Researcher: The target is a class I SAM-dependent methyltransferase family protein.

Target sequence: MMKIKDILKSQLSEEELEFVPRSFEIIGSREKAVAIVEIPRELEGKKVLIANAIMKLNKNVKSVLRKASGRKGELRLRDFELIAGDENTEVIHKEHGCLFKLDPRKVYFSAREAGERQRIAKQVKAGENVLVMFSGIMPYGIVIAKVQPKVKKVIGIELNQVAHEYAKENVRINKVSHLVIPMLGDVREKWKELKEKFDRIVMPLPFESENFLDIAFKCLKEGGIIHFYSLGEEKKLFENAIRIIEEKAREQRKKIKILEKKKLFPYKPRAHKICIDFSVFEEI

Starting binder: MSKKYKGLDKMSEEELREVVREALEEAPDSLEGPREIFREMKKHIKNPKTAYRIMYLIFRLYFY

Predicted starting complex, target first:
């Protein structure tokens, strides 16, 4: 398989070739996609060459975005910089029979989470009520409804207005509007509008989301399951997250049972996204 | 009482984003750095919705 490094051999020095990104994320379909790439400092002056190589190798990629990076004294207004291609970065991402309309410059979405969406969805049983906190454009809820069409309902709560509008469209185009309900708002306020407790809660935001475990416990049925995403350091990958979960459970007189611990993918050197699946019971 | 994060509850999305971005540029390259920044900012807010906004911004700007 040809790699972008092979295309760049005639355009970069041997030293520069060592810094060429080995991988990048592609979001979209065979008709239109956007690539998201990290550009090392050593290749800053060559970012357009890298982007053009990506588009040459991937004909469906119409835009290449670099991840924004902070430099001292330099301010950026967006999370991503368009370095090549079409300014319209809106795509419809295809994943396991689901369609997700999004603009990566405006909302969060990661194609790397496809396996997790499937893993969670395959655990959902007929008749379950499911809550997704920080639902974004609703990828977890939509996959759940597609994999388990006998789910009772999936409610997703999202603060970002643009993400919420995409979520409503995505629920419609996947024909799951009867099962998946996007709610716009702050989880700390909106949980009070929920009329029923849940069999399962998915918490996909991996930063400081333990601060919402108190709400999750209040919303969860006896014996219900929480899929808790967090960040872990390589050496003690799960230990801190588990300690926090147990502490939060004790504060609300709950007992937990760890069902699964999963190492996912890196975000920064020495930091990985992780998931802790656990069930929750009243403590007598 | 640090004056570094005055008025966080009253900031527009753009203003808050810029304050968070500037703080993150000085953060140690570690998992703990962004957590310490969040903890410090929380001391200067009264509205829980502001805490939510900052959580999301830190995730998006630093980790994503």
């Amino acid at each position: 398989m040809m790699k972008i490094k092979d295309i760049l051999k005639s355009q970069l020095s041997e030293e520069e070739l060592e810094f060429v990104p080995r991988s990048f994320e592609i979001i979209g379909s065979r008709e239109k996609a956007v690539a998201i790439v990290e550009i090392p400092r050593e290749l800053e002056g060559k970012k357009v060459l890298i982007a053009n190589a990506i588009m040459k190798l991937n004909k469906n990629v119409k835009s290449v975005l670099r991840k924004a990076s902070g430099r001292k004294g330099e301010l950026r207004l967006r999370d991503f910089e368009l370095i090549a291609g079409d300014e319209n970065t809106e795509v419809i991402h295809k994943e396991h029979g689901c369609l997700f309309k999004l603009d990566p410059r405006k909302v969060y979405f990661s194609a790397r989470e496809a396996g997790e969406r499937q893993r969670i969805a395959k655990q959902v049983k007929a008749g379950e009520n499911v809550l997704v906190m920080f639902s974004g454009i609703m990828p977890y809820g939509i996959v759940i409804a597609k994999v388990q069409p006998k789910v009772k309902k999936v409610i997703g709560i999202e603060l970002n207005q643009v993400a919420h509008e995409y979520a409503k469209e995505n629920v419609r185009i996947n024909k799951v509007s009867h099962l998946v309900i996007p709610m716009l708002g702050d989880v700390r306020e909106k949980w009070k509008e929920l009329k029923e407790k849940f069999d399962r809660i998915v918490m996909p935001l991996p930063f400081e989301s333990e601060n919402f475990l108190d709400i999750a416990f209040k919303c969860l049925k006896e014996g219900g399951i929480i899929h808790f995403y967090s960040l872990g350091e390589e050496k003690k990958l799960f230990e801190n997250a588990i300690r926090i979960i147990e502490e939060k459970a004790r504060e609300q007189r709950k007992k937990i049972k760890i069902l699964e611990k999963k190492k996912l993918f890196p975000y920064k050197p020495r930091a990985h996204k992780i998931c802790i699946d656990f069930s929750v019971f009243e403590e007598i | 009482m640090s004056k570094k994060y005055k008025g966080l509850d009253k900031m527009s999305e753009e203003e808050l984003r810029e304050v968070v971005r500037e703080a993150l540029e000085e953060a140690p390259d570690s998992l703990e750095g962004p957590r310490e920044i969040f903890r410090e900012m929380k001391k200067h807010i009264k509205n829980p919705k502001t805490a939510y906004r900052i959580m999301y911004l830190i995730f998006r700007l630093y980790f994503y």

Modeller: Every structure and binding outcome here is computed, with no experimental measurement behind it.

Researcher: In the first round, do the binder substitutions p.Phe38Tyr and p.Tyr52Leu disrupt association with the target?

Modeller: No, predicted association is promoted, and the pair becomes the running best. Tyr38 still lies against target Phe207 and Glu208. Leu52, in helix 3, keeps the tyrosine's partners: target Phe134, Leu159, Asp186 and Phe212. Binder Tyr56 gains packing with target Phe134 and Glu158. A smaller aliphatic side chain may let the helix settle into this mostly nonpolar patch, but neither substitution is isolated.

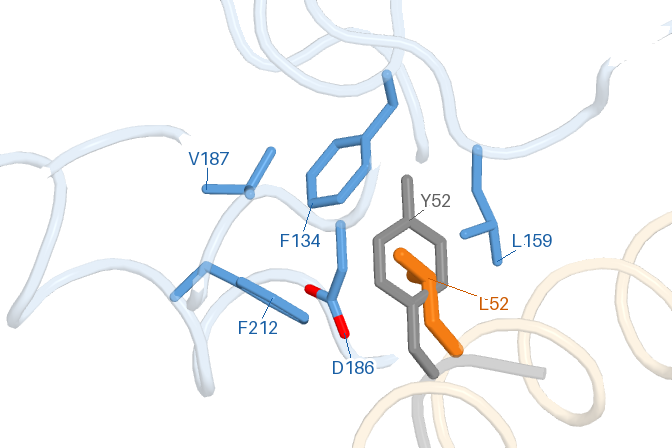
The p.Tyr52Leu site by target Phe134, Leu159 and Phe212, with the old side chain gray, the new orange and target residues blue. The close-ups each come from a single predicted structure, whose polar contacts are dashed; a bond that most other predictions lack is treated as absent in the text.

Researcher: Relative to the running best, would p.Glu25Tyr with p.Arg60Glu raise or lower binding?

Modeller: Lower it, the prediction says. Tyr25 in helix 1 adds contacts with target Ser69, Gly70 and Leu75. However, binder Arg60 gives up a salt bridge to target Asp79 and hydrogen bonds to the backbone of Pro104 and Val107. Reversing the charge beside an aspartate probably costs more than the tyrosine adds.

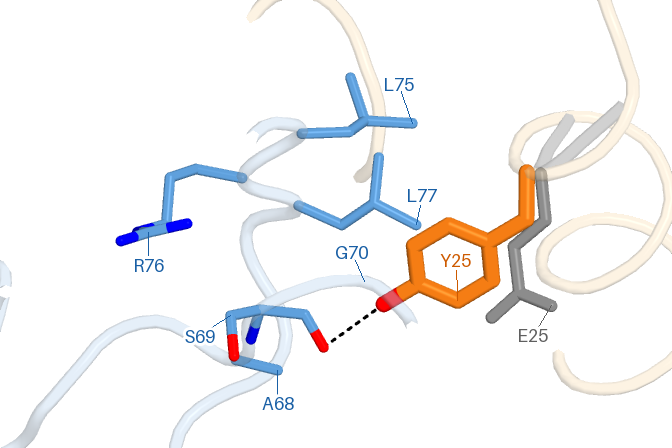
The p.Glu25Tyr site with target Ser69, Gly70, Leu75 and Leu77.

Researcher: Would a variant with p.Met55Ile and p.Tyr56Asn outcompete the running best?

Modeller: No, it is predicted to lose heavily, with no reliable bound arrangement. In the running best, Met55 rests on target Glu208 and Phe212, while Tyr56 covers Phe134 and Leu205 and hydrogen-bonds to Glu158. Branched isoleucine and short, polar asparagine may fill that space poorly.

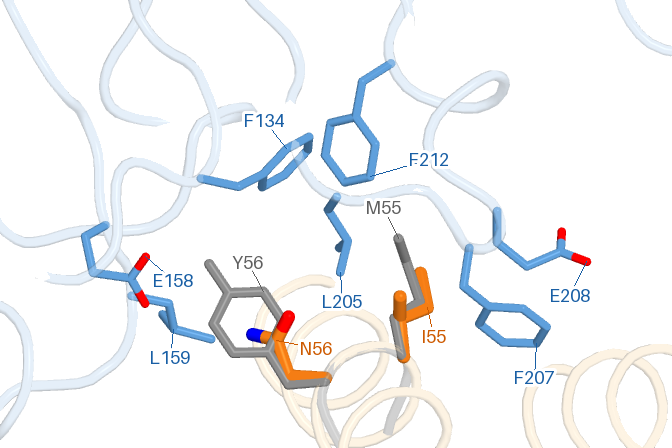
The p.Met55Ile and p.Tyr56Asn variant laid onto the earlier pose, near target Phe134, Glu158 and Phe212.

Researcher: Before I put p.Arg21Trp and p.Phe59Trp on the order sheet, do they hurt binding?

Modeller: No, they are essentially neutral in the model, so the running best stays. Trp21 trades packing on target Leu77 for Arg76 and Arg78. Trp59 keeps the phenylalanine's contacts with target Tyr108, Leu205, Pro206 and Tyr267, and adds Leu231. There seems to be room for larger rings, without a net reward.

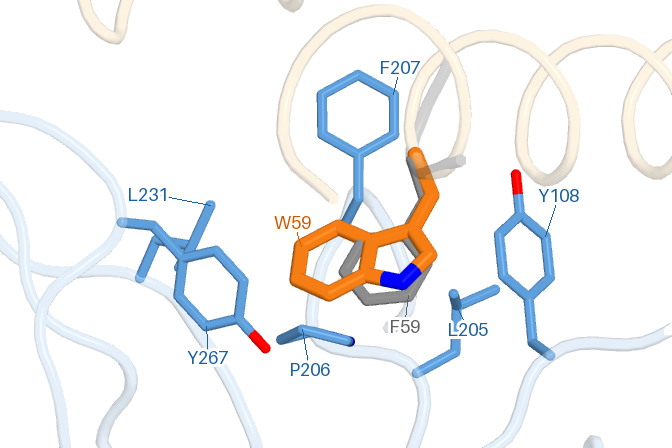
The p.Phe59Trp site among target Tyr108, Pro206, Leu231 and Tyr267.

Researcher: Tell me plainly whether p.Arg17Gln with p.Arg35Gln helps or harms binding.

Modeller: It harms predicted binding. Neutral Gln17 cannot keep the salt bridge to target Asp79, and binder Arg60 loses its hydrogen bonds to the target backbone. Gln35 in helix 2 still meets target Phe207. Removing two positive charges near acidic target residues may be the cost.

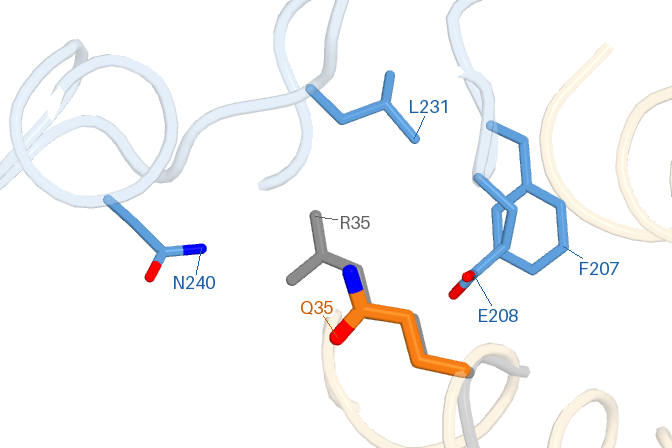
The p.Arg35Gln site beside target Phe207 and Glu208.

Researcher: Do p.Pro34Ala and p.Phe59Asn disrupt association?

Modeller: No, the model has association promoted, and both carry forward. Ala34 keeps the contact with target Phe207 and generally suits a helix better than proline. Asn59 gives up target Tyr108, Pro206 and Tyr267, but retains Leu205 and hydrogen-bonds to the Phe207 backbone. Binder Leu31 also reaches Phe207. Satisfying a loop's backbone may offset the lost ring, though the alanine could account for the gain.

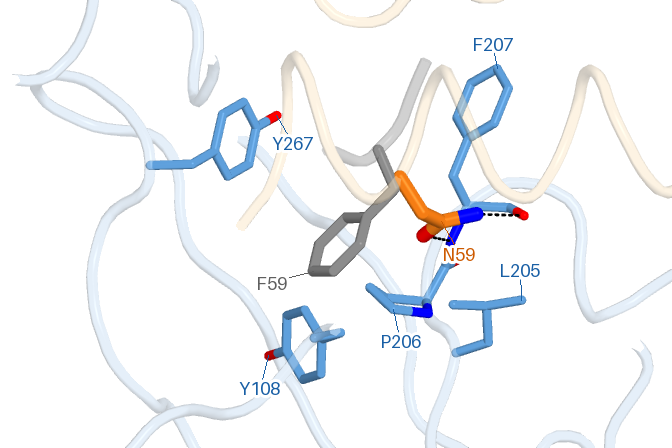
The p.Phe59Asn site with target Leu205, Pro206 and Phe207.

Researcher: Would p.Leu31Met with p.Met55Trp raise or lower binding?

Modeller: Most likely lower it sharply, since no dependable complex is predicted. Binder Leu31 ordinarily touches target Phe207 and Leu231, and Met55 fits among target Phe134, Leu205, Glu208, Ser209 and Phe212. A rigid indole may be too bulky for that enclosed site, although the change at 31 could contribute.

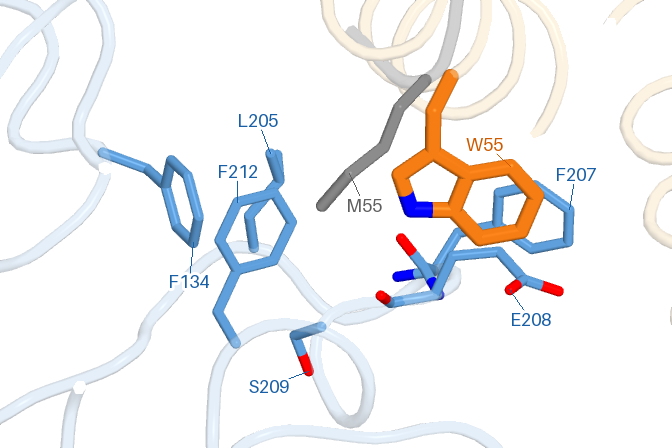
The p.Met55Trp variant laid onto the earlier pose, among target Phe134, Leu205 and Phe212.

Researcher: Would p.Glu26Asp with p.Asp29Gly outcompete the running best?

Modeller: No, by prediction it would lose. Asp26 gains a salt bridge to target Arg71. Gly29, in the loop after helix 1, keeps a backbone hydrogen bond to target Lys268 but loses contact with Leu75. Binder Arg21 and Glu25 also leave target Leu77. Glycine may loosen the loop enough to outweigh the new charge pair.

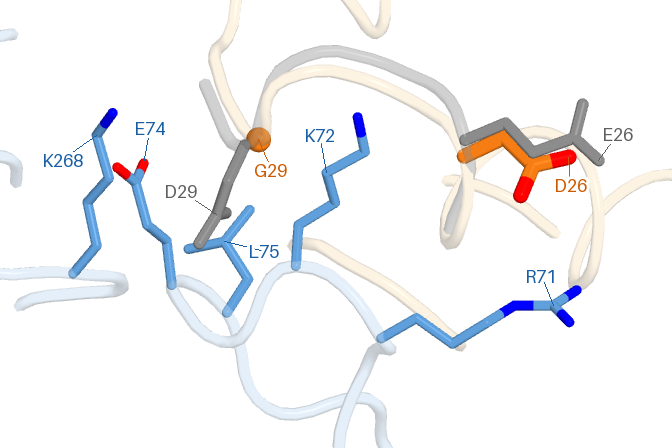
The p.Glu26Asp and p.Asp29Gly sites near target Arg71, Leu75 and Lys268.

Researcher: Before I order p.Tyr38Phe with p.Ile58Phe, do they hurt binding?

Modeller: No, the predicted effect is about neutral, and neither is kept. Phe38 still contacts target Phe207 and Glu208, and Phe58 contacts Phe207 as isoleucine does. This suggests that the hydroxyl at 38 matters little and that 58 can take a ring.

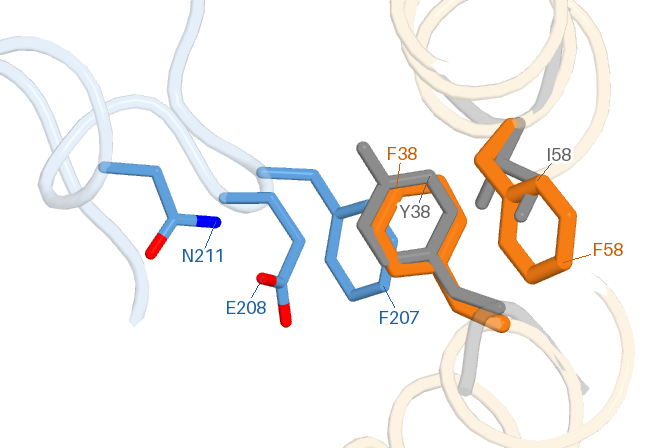
The p.Tyr38Phe and p.Ile58Phe sites around target Phe207 and Glu208.

Researcher: Does p.Leu24Ala with p.Tyr64Phe help or harm?

Modeller: It harms computed binding. Position 24 only grazes the target either way, though leucine may support the binder's fold. The terminal Tyr64 hydrogen-bonds to target Arg78 and Phe109 and packs against Phe80 and Tyr108, whereas Phe64 shifts to Pro206. Losing the hydroxyl may displace the ring, but the alanine could share the blame.

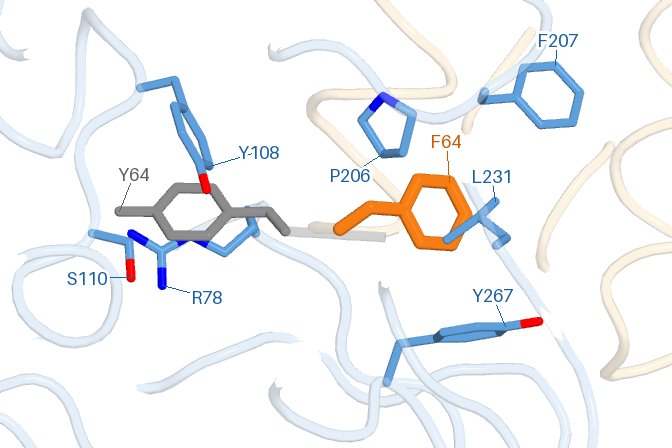
The p.Tyr64Phe site with target Arg78, Tyr108 and Pro206.

Researcher: Do p.Leu52Tyr and p.Met55Gln disrupt association?

Modeller: Yes, predicted association is weakened. The restored Tyr52 touches the same target residues as leucine. Gln55 hydrogen-bonds to target Ser209 and the Phe207 backbone, but loses methionine's packing on Phe134, Leu205 and Phe212. Polar bonds seem a poor exchange for that nonpolar fit, and the reversal at 52 may add to the loss.

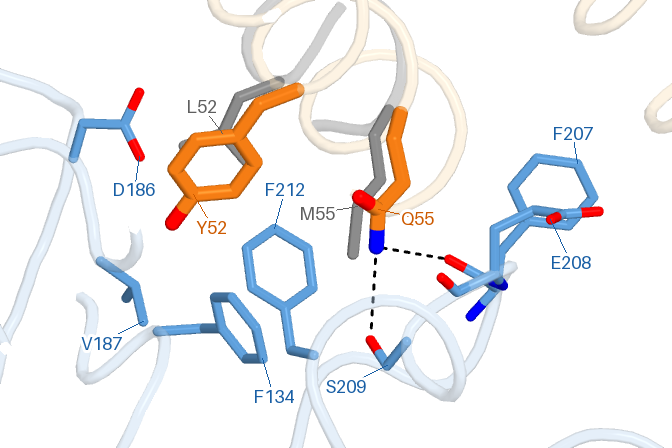
The p.Leu52Tyr and p.Met55Gln sites near target Phe134, Ser209 and Phe212.

Researcher: Would p.Ser30Ile with p.Lys49Leu raise or lower binding?

Modeller: Lower it, most likely. In the model, Ile30 picks up target Leu75, but neighbouring binder Asp29 loses its backbone hydrogen bond to target Lys268. At 49, lysine lies on target Leu159, while leucine moves against Asp186, whose charge it cannot complement. Either a disturbed loop or that mismatch could be responsible.

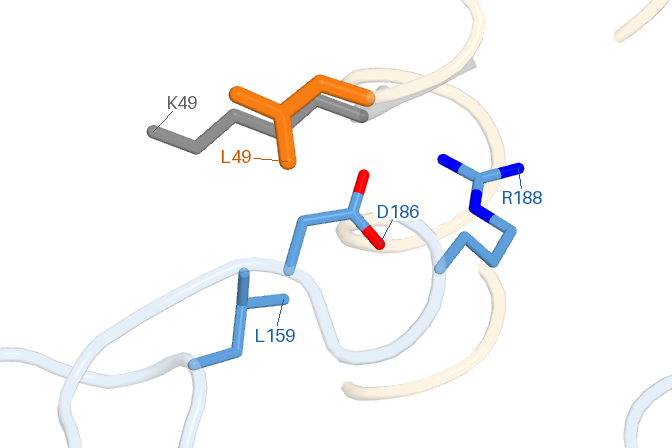
The p.Lys49Leu site by target Leu159, Asp186 and Arg188.

Researcher: Would p.Tyr56Met with p.Tyr64Ser outcompete the running best?

Modeller: Yes, it is predicted to, and it becomes the running best. Met56 loses the tyrosine's hydrogen bonds to target Glu158 and Leu159 but keeps packing on Phe134, Leu159 and Leu205. Ser64 retains only target Tyr108. Binder Arg60 now meets Tyr108 and forms a salt bridge with target Glu158. Removing the two rings may make room for that arginine.

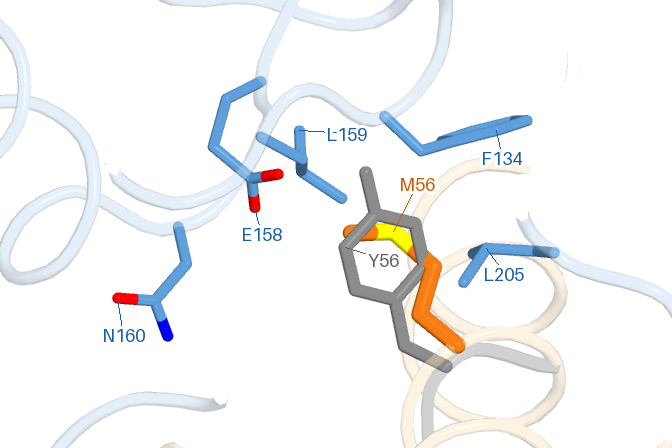
The p.Tyr56Met site with target Phe134, Glu158, Leu159 and Leu205.

Researcher: Before p.Ile58Leu and p.Asn59Leu go on the order sheet, do they hurt binding?

Modeller: Yes, predicted binding suffers badly, and the binder has no trustworthy placement. Both original residues contact target Phe207, and leucine cannot supply the side-chain hydrogen bond that Asn59 makes to its backbone. Yet earlier designs manage with aromatics at 59, so that loss alone is an incomplete explanation. Leucine's shape at either position may matter.

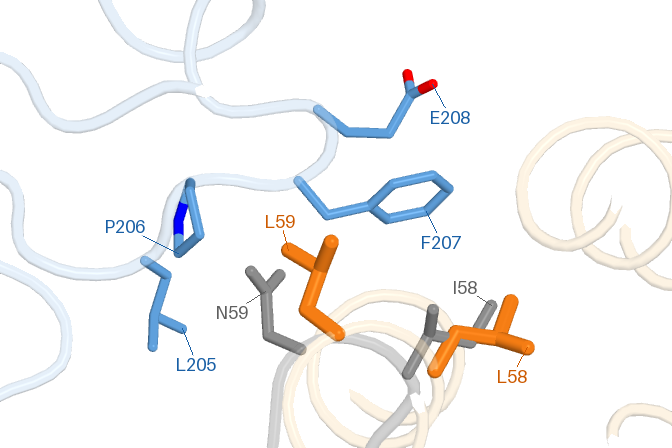
The p.Ile58Leu and p.Asn59Leu variant laid onto the earlier pose, beside target Leu205 and Phe207.

Researcher: Plainly, does p.Glu13Asp with p.Arg17Asn help or harm?

Modeller: Neither, really, as modelled, so the running best stands. Position 13 only brushes target Asn160 in both forms. Asn17 replaces the salt bridge to target Asp79 with a hydrogen bond, which suggests that a charge at 17 is dispensable here.

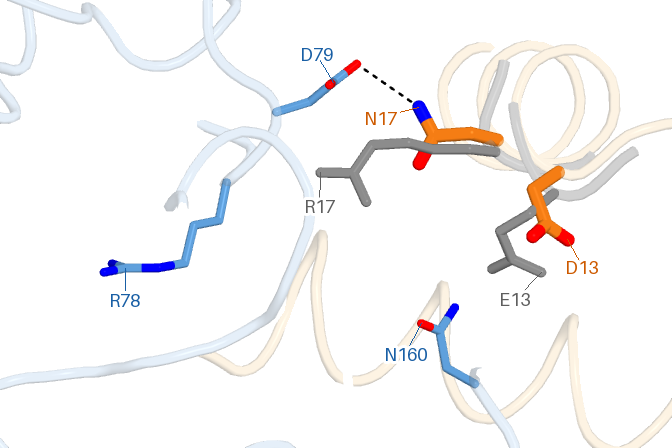
The p.Glu13Asp and p.Arg17Asn sites with target Arg78, Asp79 and Asn160.

Researcher: Which design is best overall?

Modeller: The one combining p.Pro34Ala, p.Phe38Tyr, p.Tyr52Leu, p.Tyr56Met, p.Phe59Asn and p.Tyr64Ser. It has a confidently modelled interface and is predicted to bind far better than the start.

Final binder: MSKKYKGLDKMSEEELREVVREALEEAPDSLEGAREIYREMKKHIKNPKTALRIMMLINRLYFS

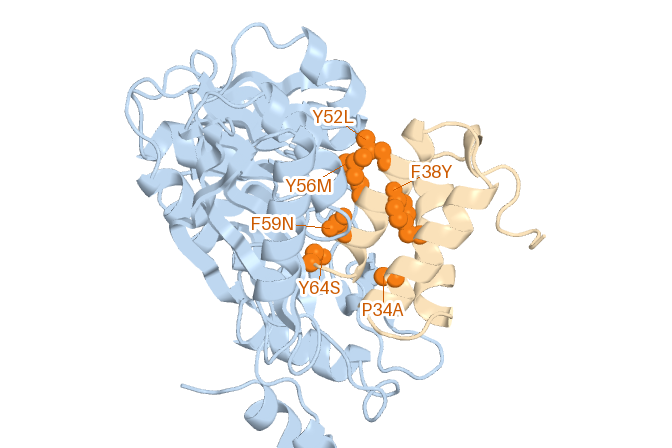
The final complex, with the target pale blue, the binder pale orange and side chains that differ from the start as orange spheres.

Researcher: What does this target want from a binder?

Modeller: The predictions favor aliphatic side chains on helix 3, with Leu52, Met55 and Met56 covering the target's Phe134, Leu159, Leu205 and Phe212. They favor surrounding target Phe207 with binder Leu31, Ala34, an aromatic at 38, Ile58 and Phe63, while Asn59 bonds to its backbone. The target's acidic Asp79 and Glu158 suit hydrogen-bond donors or positive charges, supplied by binder Arg17, Arg21 and Arg60. A small serine serves at the binder's end.

They disfavor replacing Met55 with branched, bulky or polar residues, an acid at 60, asparagine at 56, leucines at both 58 and 59, and disturbing the loop at 29 and 30. Every substitution comes paired with another, so these preferences for single positions remain inferences.